Scientist: The target is the TfoX N-terminal domain-containing protein from Actinomycetes, possibly just one domain of it.

Target sequence: MPLTPEQSAVIRRVRSALPPGAAVREVSMFGSRAVMLEERMLVAAGKDGSLLVRVDPARGAQLCARPGAAPAVMGTGRPMGTGWITVEPAALAAEEDLAGWLEEALAFHAGSG

Starting binder: HKITEKELKKFLKKNGVMEEDENLSPPVEEEAAELIRDWRKMDEDTKELAIKLLKEYIKQKQQ

Backbone model:
Amino acid sequence: MPLTPEQSAVIRRVRSALPPGAAVREVSMFGSRAVMLEERMLVAAGKDGSLLVRVDPARGAQLCARPGAAPAVMGTGRPMGTGWITVEPAALAAEEDLAGWLEEALAFHAGSG
Amino acid sequence: HKITEKELKKFLKKNGVMEEDENLSPPVEEEAAELIRDWRKMDEDTKELAIKLLKEYIKQKQQ
Repeated sequence: MPLTPEQSAVIRRVRSALPPGAAVREVSMFGSRAVMLEERMLVAAGKDGSLLVRVDPARGAQLCARPGAAPAVMGTGRPMGTGWITVEPAALAAEEDLAGWLEEALAFHAGSG
Repeated sequence: HKITEKELKKFLKKNGVMEEDENLSPPVEEEAAELIRDWRKMDEDTKELAIKLLKEYIKQKQQ
């Protein structure tokens, strides 16, 4: 399926903010587009340009309190757990805000594996 | 290696994504096949997310 302009834009920004030489691959997930780092999901872009971010579960409550962040839920409203945060597009507009969320994802990625 | 349609349907039925007599549209089949090629590399949480998204996507398209 083709990416929306919003997905394409946020994916480009994510890839640009990752370290040079990072082993990055994109995977389509039925309307979402996941960015895999070293074959583990780092973030996923929703059709509206929102970002699903994998974070340290111990930090989940703190991170959910940030503007434009919420616990991730599936389309039926089921929670995904404290290690999954959805960040709305408006909260990603500034490059430093996007970079901050990527730092959280990268920290979880490095600590888990 | 490309996954065959038979292998894809067996996988989808095993994971409760697809009923015995259902067919998927070609775009959905193509994305599911891509996902399954990478299945063994995925951690369990990512696998759960992928299956849930697929089920929701199929349900939305069957309306």

Colleague: The structures and binding effects here are all computed predictions, presumably reasonable guesses, and none is measured.

Scientist: Suppose the first round introduces D45E+L49V into the binder. What happens to its binding?

Colleague: It likely improves, and this becomes the working design. The starting binder has no reliably predicted placement. Now, from its third helix, Glu45 forms a salt bridge with the target's Arg54, and Val49 nestles against the target's Met41, Met80 and Trp84. Longer acidic reach and a compact hydrophobic group could both help, but this round cannot separate them.

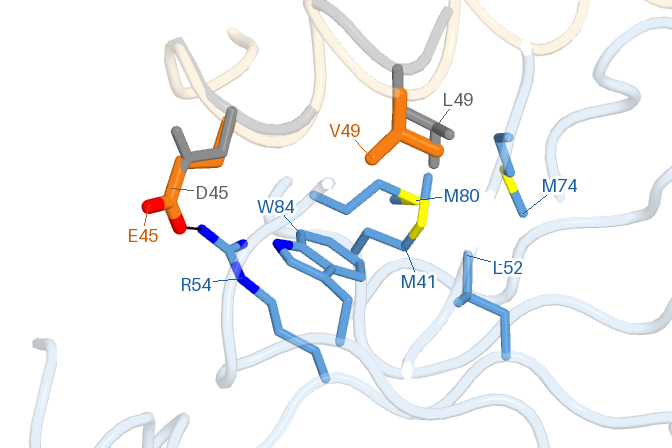
D45E+L49V near the target's Met41, Arg54, Met80 and Trp84, with old side chains gray, new ones orange and target residues blue. Only one of the repeated predictions is pictured each time, with dashes for its possible hydrogen bonds; the text counts only contacts that most of the models share.

Scientist: Give a verdict on Y57F: tighter, looser or the same?

Colleague: About the same, by prediction, so we keep Tyr57. Either ring, in the third helix, rests on the target's Met1 and Phe30, suggesting that the hydroxyl adds little.

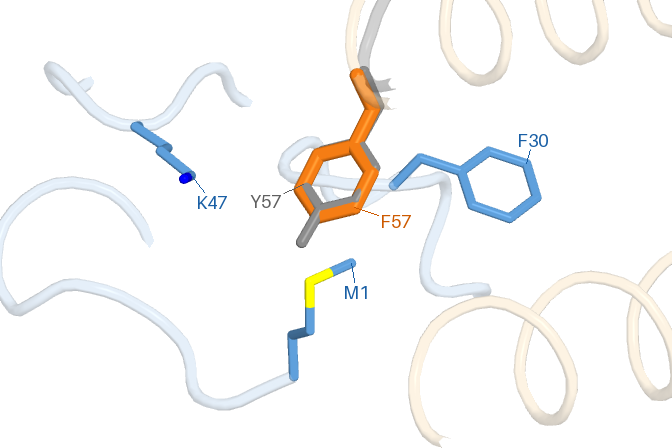
Y57F beside the target's Met1 and Phe30.

Scientist: True or false: D43S+E56M binds less tightly than the working design.

Colleague: True in the prediction, and we drop it. The binder's loop residue Asp43 has a salt bridge with the target's Arg54, while Glu56 in the third helix touches the target's Met74 and Gly75 and hydrogen-bonds to the Gly75 backbone. The variant has no dependable placement. Losing either acid could be responsible.

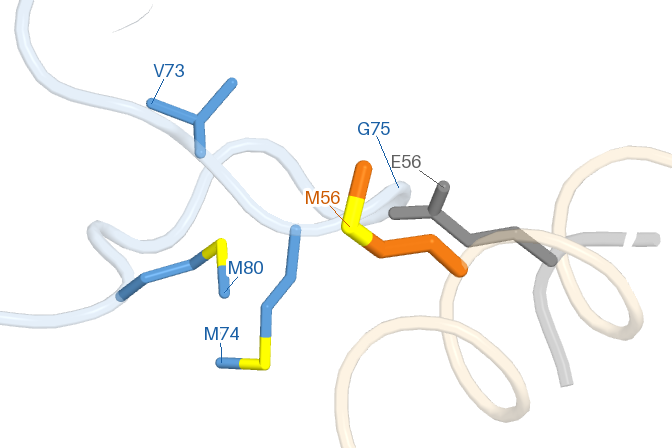
E56M near the target's Met74, Gly75 and Met80.

Scientist: Would the binder bind better or worse after L35F+E56D?

Colleague: Neither; predicted binding is similar, so the working design stands. Leu35, in the second helix, touches the target's Phe30, and phenylalanine reaches Met29 as well. Asp56 retains the Met74 contact and the Gly75 backbone hydrogen bond. Other contacts shift too, without a net benefit.

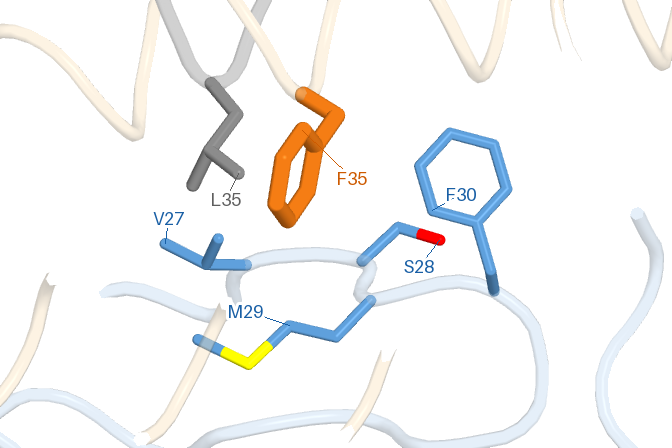
L35F beside the target's Met29 and Phe30.

Scientist: What happens if we introduce E45Q?

Colleague: Probably little change in binding, and Glu45 stays. Its salt bridge with the target's Arg54 becomes a hydrogen bond from glutamine. A polar group with this reach seems sufficient, even without the charge.

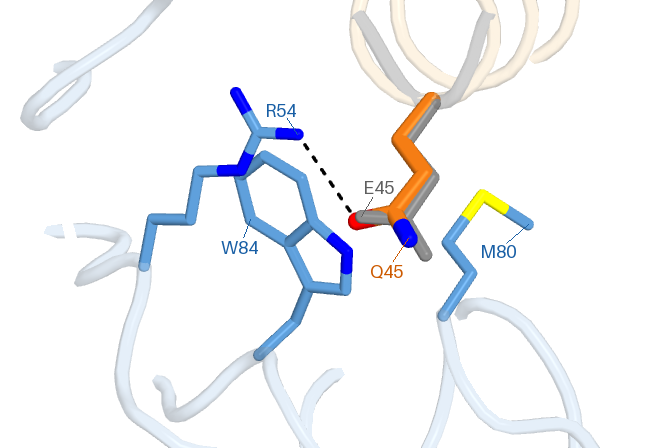
E45Q near the target's Arg54, Met80 and Trp84.

Scientist: Your verdict on A50F?

Colleague: Looser, as modelled, so we keep Ala50. Its methyl group, on the third helix, sits against the target's Met29. With phenylalanine the binder has no reliable placement, perhaps because the ring cannot fit there.

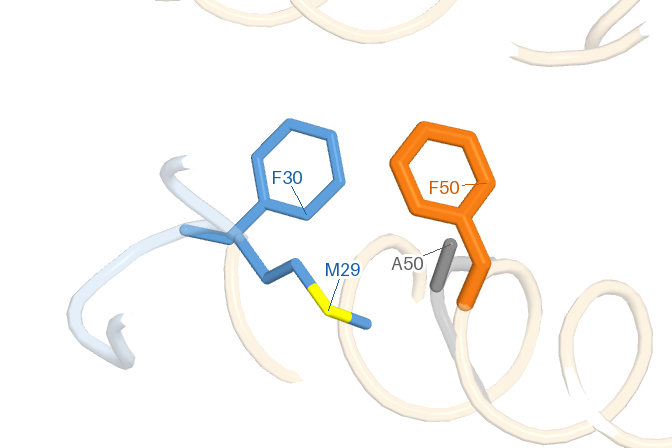
A50F beside the target's Met29 and Phe30.

Scientist: True or false: L53F weakens binding.

Colleague: False; it is predicted to bind more tightly and becomes the working design. Leu53, in the third helix, touches the target's Met29 and Met74. Phenylalanine keeps both and reaches Ser32, Ala44 and Leu52 on the target's strands. The ring appears to fill a largely hydrophobic hollow that leucine only partly occupies.

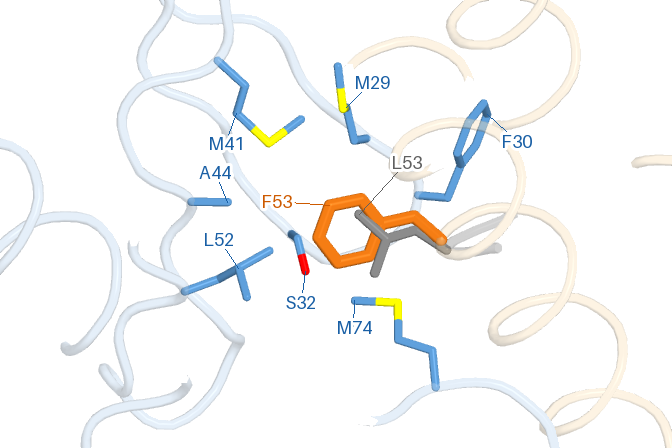
L53F among the target's Met29, Ser32, Ala44, Leu52 and Met74.

Scientist: Better or worse after A32Y+V49L?

Colleague: Much worse in the prediction, so neither is kept. In the second helix, Tyr32 touches the target's Phe30 just as alanine does. Leu49 adds the target's Leu52 to valine's contacts, but the binder's Thr46 loses its contact with the target's Met36 and its hydrogen bond to the Met41 backbone. Either larger side chain might be nudging the binder out of position.

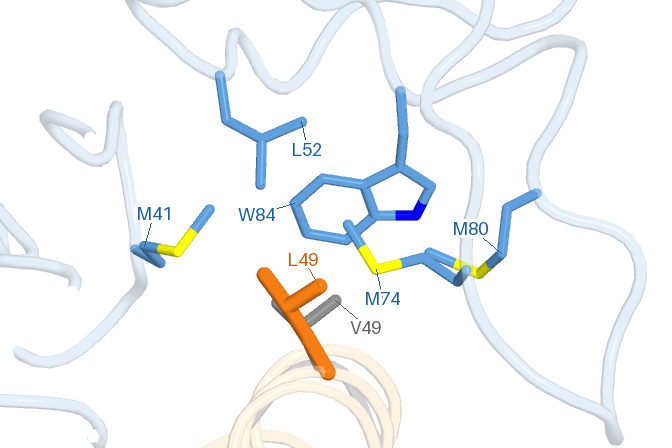
V49L among the target's Met41, Leu52, Met80 and Trp84.

Scientist: Suppose we make T46S+V49L. What then?

Colleague: Binding probably weakens sharply, and we discard the pair. Thr46, in the third helix, lies against the target's Met36 and Met41 and hydrogen-bonds to Arg54 and the Met41 backbone. Serine keeps the hydroxyl but lacks the methyl, and the variant has no trustworthy placement. Leu49 is a suspect again, though neither round isolates it.

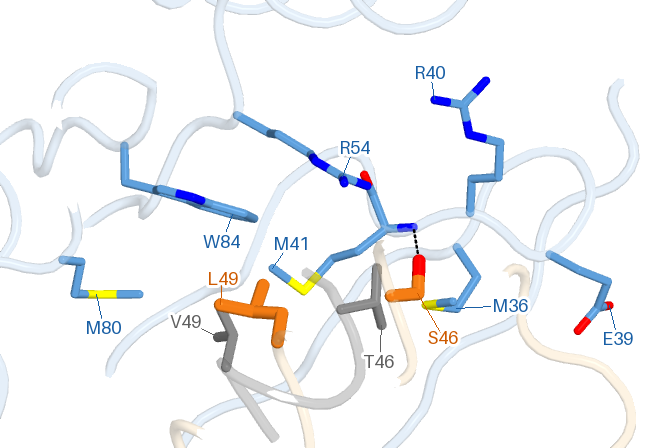
T46S+V49L near the target's Met36, Met41, Arg54 and Trp84.

Scientist: Tighter, looser or the same with D38N?

Colleague: Tighter, by prediction, and Asn38 joins the working design. Asp38, in the second helix, has a salt bridge with the target's Arg25, whereas asparagine only grazes Arg25 and Glu39. However, the binder's Glu34 takes over the bridge, and its Phe53 gains contact with the target's Met41. Removing a negative charge near the target's Glu39 may also help.

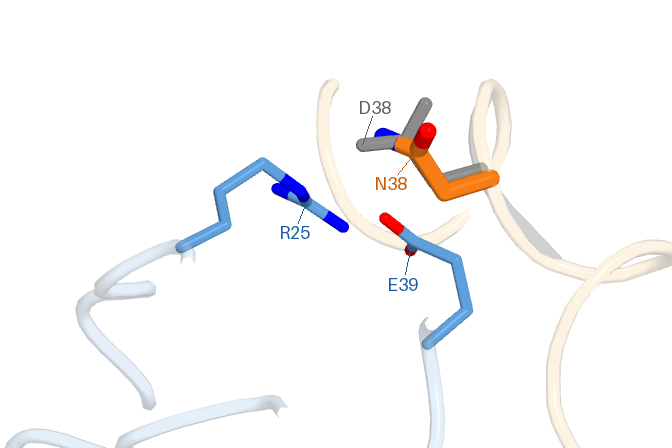
D38N near the target's Arg25 and Glu39.

Scientist: True or false: E34K+N38H binds less tightly.

Colleague: True, and by a wide predicted margin, so we drop it. His38 lies against the target's Arg25 and Val27 and hydrogen-bonds to Arg25. But Lys34, a turn earlier in the second helix, gives up the Arg25 salt bridge and finds no lasting partner. Whatever histidine offers does not rescue the pair.

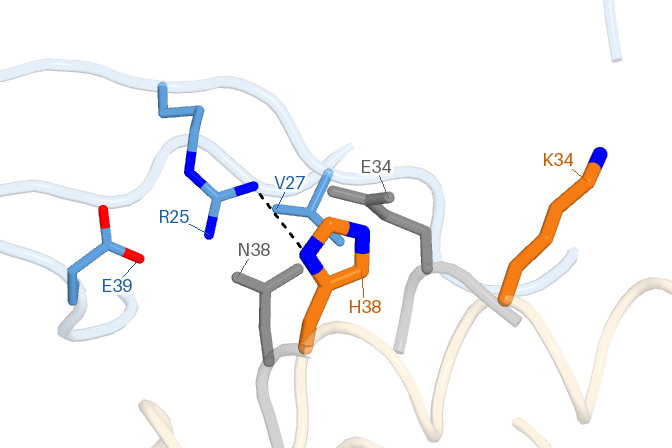
E34K+N38H near the target's Arg25, Val27 and Glu39.

Scientist: Would E34K alone bind better or worse?

Colleague: Far worse, the prediction says, so Glu34 stays. Lysine merely brushes the target's Met1 and Ser28, the Arg25 bridge is gone, and the binder's Phe53 loses the target's Met41. Reversing the charge near an arginine seems enough to explain the previous round too.

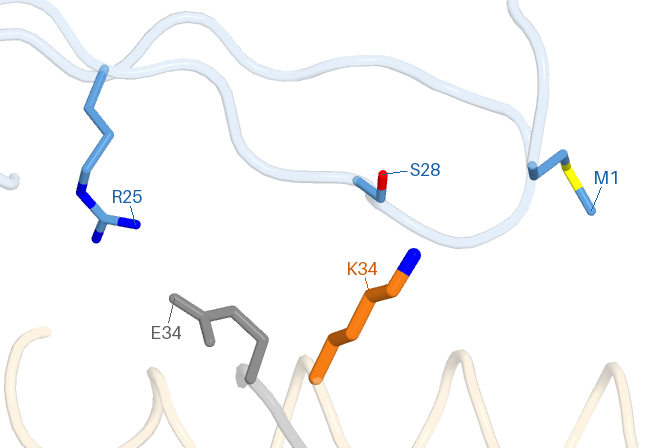
E34K near the target's Met1, Arg25 and Ser28.

Scientist: And if we introduce E30K+E34K?

Colleague: Binding probably weakens, and the working design stands. Position 30, in the second helix, makes no persistent target contact as either residue. Lys34 again forfeits the Arg25 bridge, and the binder's Phe53 again loses the target's Met41. The contacts do not explain why this drop is milder than with E34K alone.

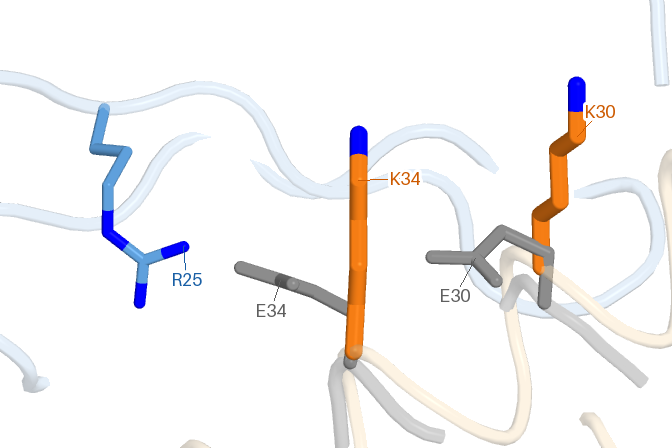
E30K+E34K with the target's Arg25.

Scientist: What is the verdict on L54A?

Colleague: About the same predicted binding, so it is not adopted this round. Both leucine and alanine touch the target's Phe30 from the third helix. The binder's Val28 and Ala32 lose Phe30, while its Glu31 gains contact with the target's Met1 and a hydrogen bond to Ser28, and its Asn38 hydrogen-bonds to Arg25. These changes may roughly cancel.

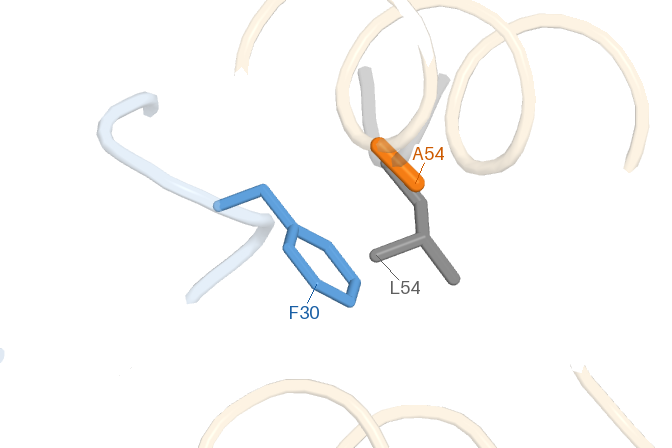
L54A beside the target's Phe30.

Scientist: True or false: A50G loosens binding.

Colleague: True, with a large predicted loss, so Ala50 remains. Glycine scarcely reaches the target's Met29 and Phe30. The binder's Met42 also loses the target's Met36, and its Phe53 loses Met41 and Ala44. Alanine's methyl probably helps seat the helix, and glycine tends to destabilize helices as well.

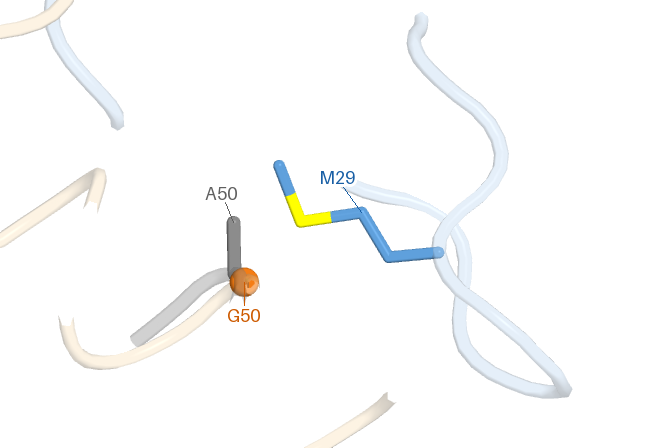
A50G beside the target's Met29.

Scientist: Better or worse after K41R+L54A?

Colleague: Better, as computed, and both enter the working design. The binder's loop residue Lys41 touches the target's Glu39. Arginine instead lies against the target's Arg25, with a hydrogen bond involving backbone, despite their like charges. Ala54 still touches the target's Phe30, and the binder's Glu31 shifts much as before, adding a hydrogen bond to the target's Met29 backbone. Since L54A alone changes little, the gain seems to need Arg41, by itself or with Ala54.

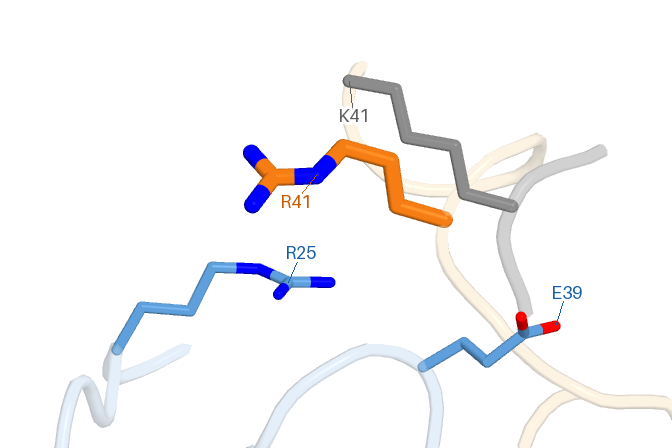
K41R near the target's Arg25 and Glu39.

Scientist: Suppose E31G goes in. How does binding respond?

Colleague: It likely weakens a great deal, so Glu31 stays. From the second helix, it hydrogen-bonds to the target's Ser28 and to the backbone of Met1, Met29 and Phe30, while lying against Met1 and Phe30. Glycine only skims Ser28 and Phe30. A new hydrogen bond from the binder's Glu34 to the Ser28 backbone apparently cannot replace that network.

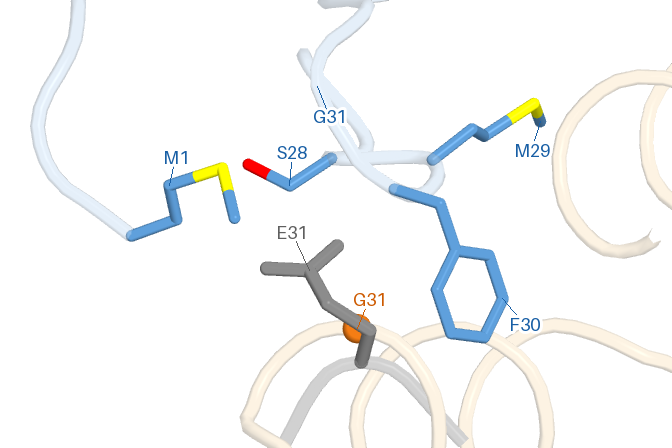
E31G near the target's Met1, Ser28, Met29 and Phe30.

Scientist: A verdict on A50T?

Colleague: Much looser in the prediction, and we keep alanine. Threonine still touches the target's Met29, but the binder's Met42 loses Met29 and its Lys52 loses the target's Met80, although its Glu45 gains contact with Trp84. With phenylalanine and glycine also faring poorly, this spot seems sized for a methyl group.

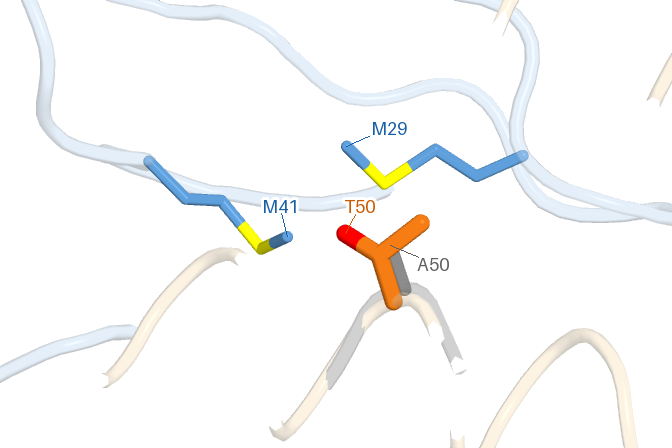
A50T near the target's Met29 and Met41.

Scientist: True or false: V49L alone binds less tightly than the working design.

Colleague: True; predicted binding is far weaker, so Val49 stays. Leucine keeps the target's Met41, Met80 and Trp84 and adds Leu52. Yet the binder's Glu45 loses its hydrogen bond to Trp84, its Phe53 loses Ala44, and its Glu31 loses the hydrogen bond to the Met29 backbone. The larger side chain may displace the binder, which could also account for both earlier pairs containing it.

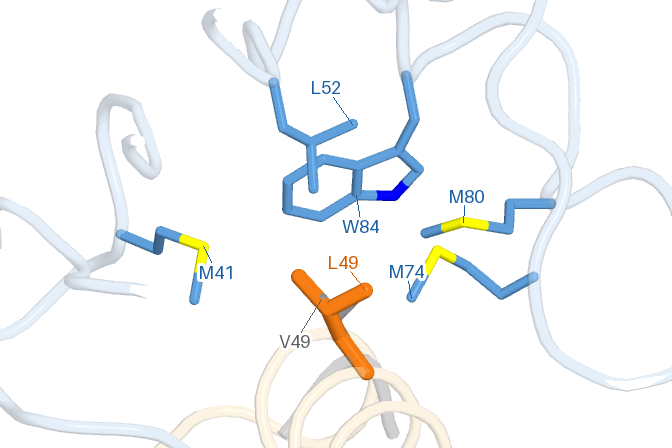
V49L among the target's Met41, Leu52, Met80 and Trp84.

Scientist: Which design comes out best overall?

Colleague: The one carrying D38N+K41R+D45E+L49V+L53F+L54A. It has a confidently modelled interface and is predicted to bind far better than the start.

Final binder: HKITEKELKKFLKKNGVMEEDENLSPPVEEEAAELIRNWRRMDEETKEVAIKFAKEYIKQKQQ

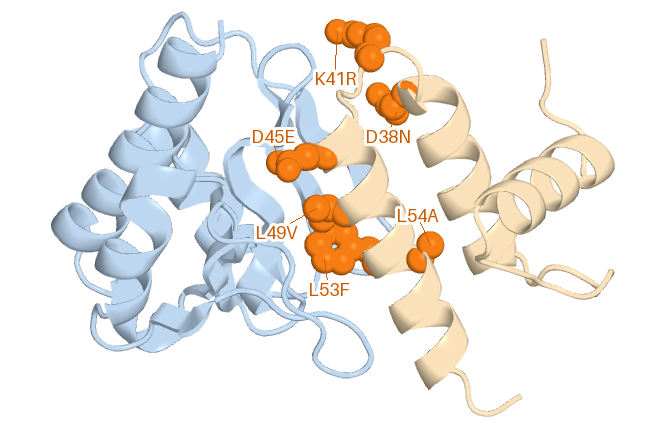
The final complex, with the target pale blue, the binder pale orange and side chains that differ from the start as orange spheres.

Scientist: So what does this target want from a binder?

Colleague: The predictions favor a third helix whose hydrophobic side chains are closely matched in size to the target. That means compact Val49 against the target's Met41, Met80 and Trp84, small Ala50 against Met29, and aromatic Phe53 among Met29, Ser32, Ala44, Leu52 and Met74. Beside the target's Phe30 there is more latitude, with leucine or alanine at binder position 54 and tyrosine or phenylalanine at 57.

Around that core, they favor polar anchors. The binder's Asp43, Glu45 and Thr46 converge on the target's Arg54, and glutamine also serves at 45. The binder's Glu31 holds the target's backbone around Met29 and Phe30. Near the target's Arg25, the preferred binder residues are neutral Asn38, Arg41 (tested together with Ala54) and Glu34, although in the final model Glu34 rests on the target's Val27 and Ser28 without the salt bridge.

The predictions disfavor leucine at binder position 49, glycine, threonine or phenylalanine at 50, lysine at 34, glycine at 31, and removing the acids at 43 and 56 together. An added contact is no guarantee of a gain when its neighbors lose theirs.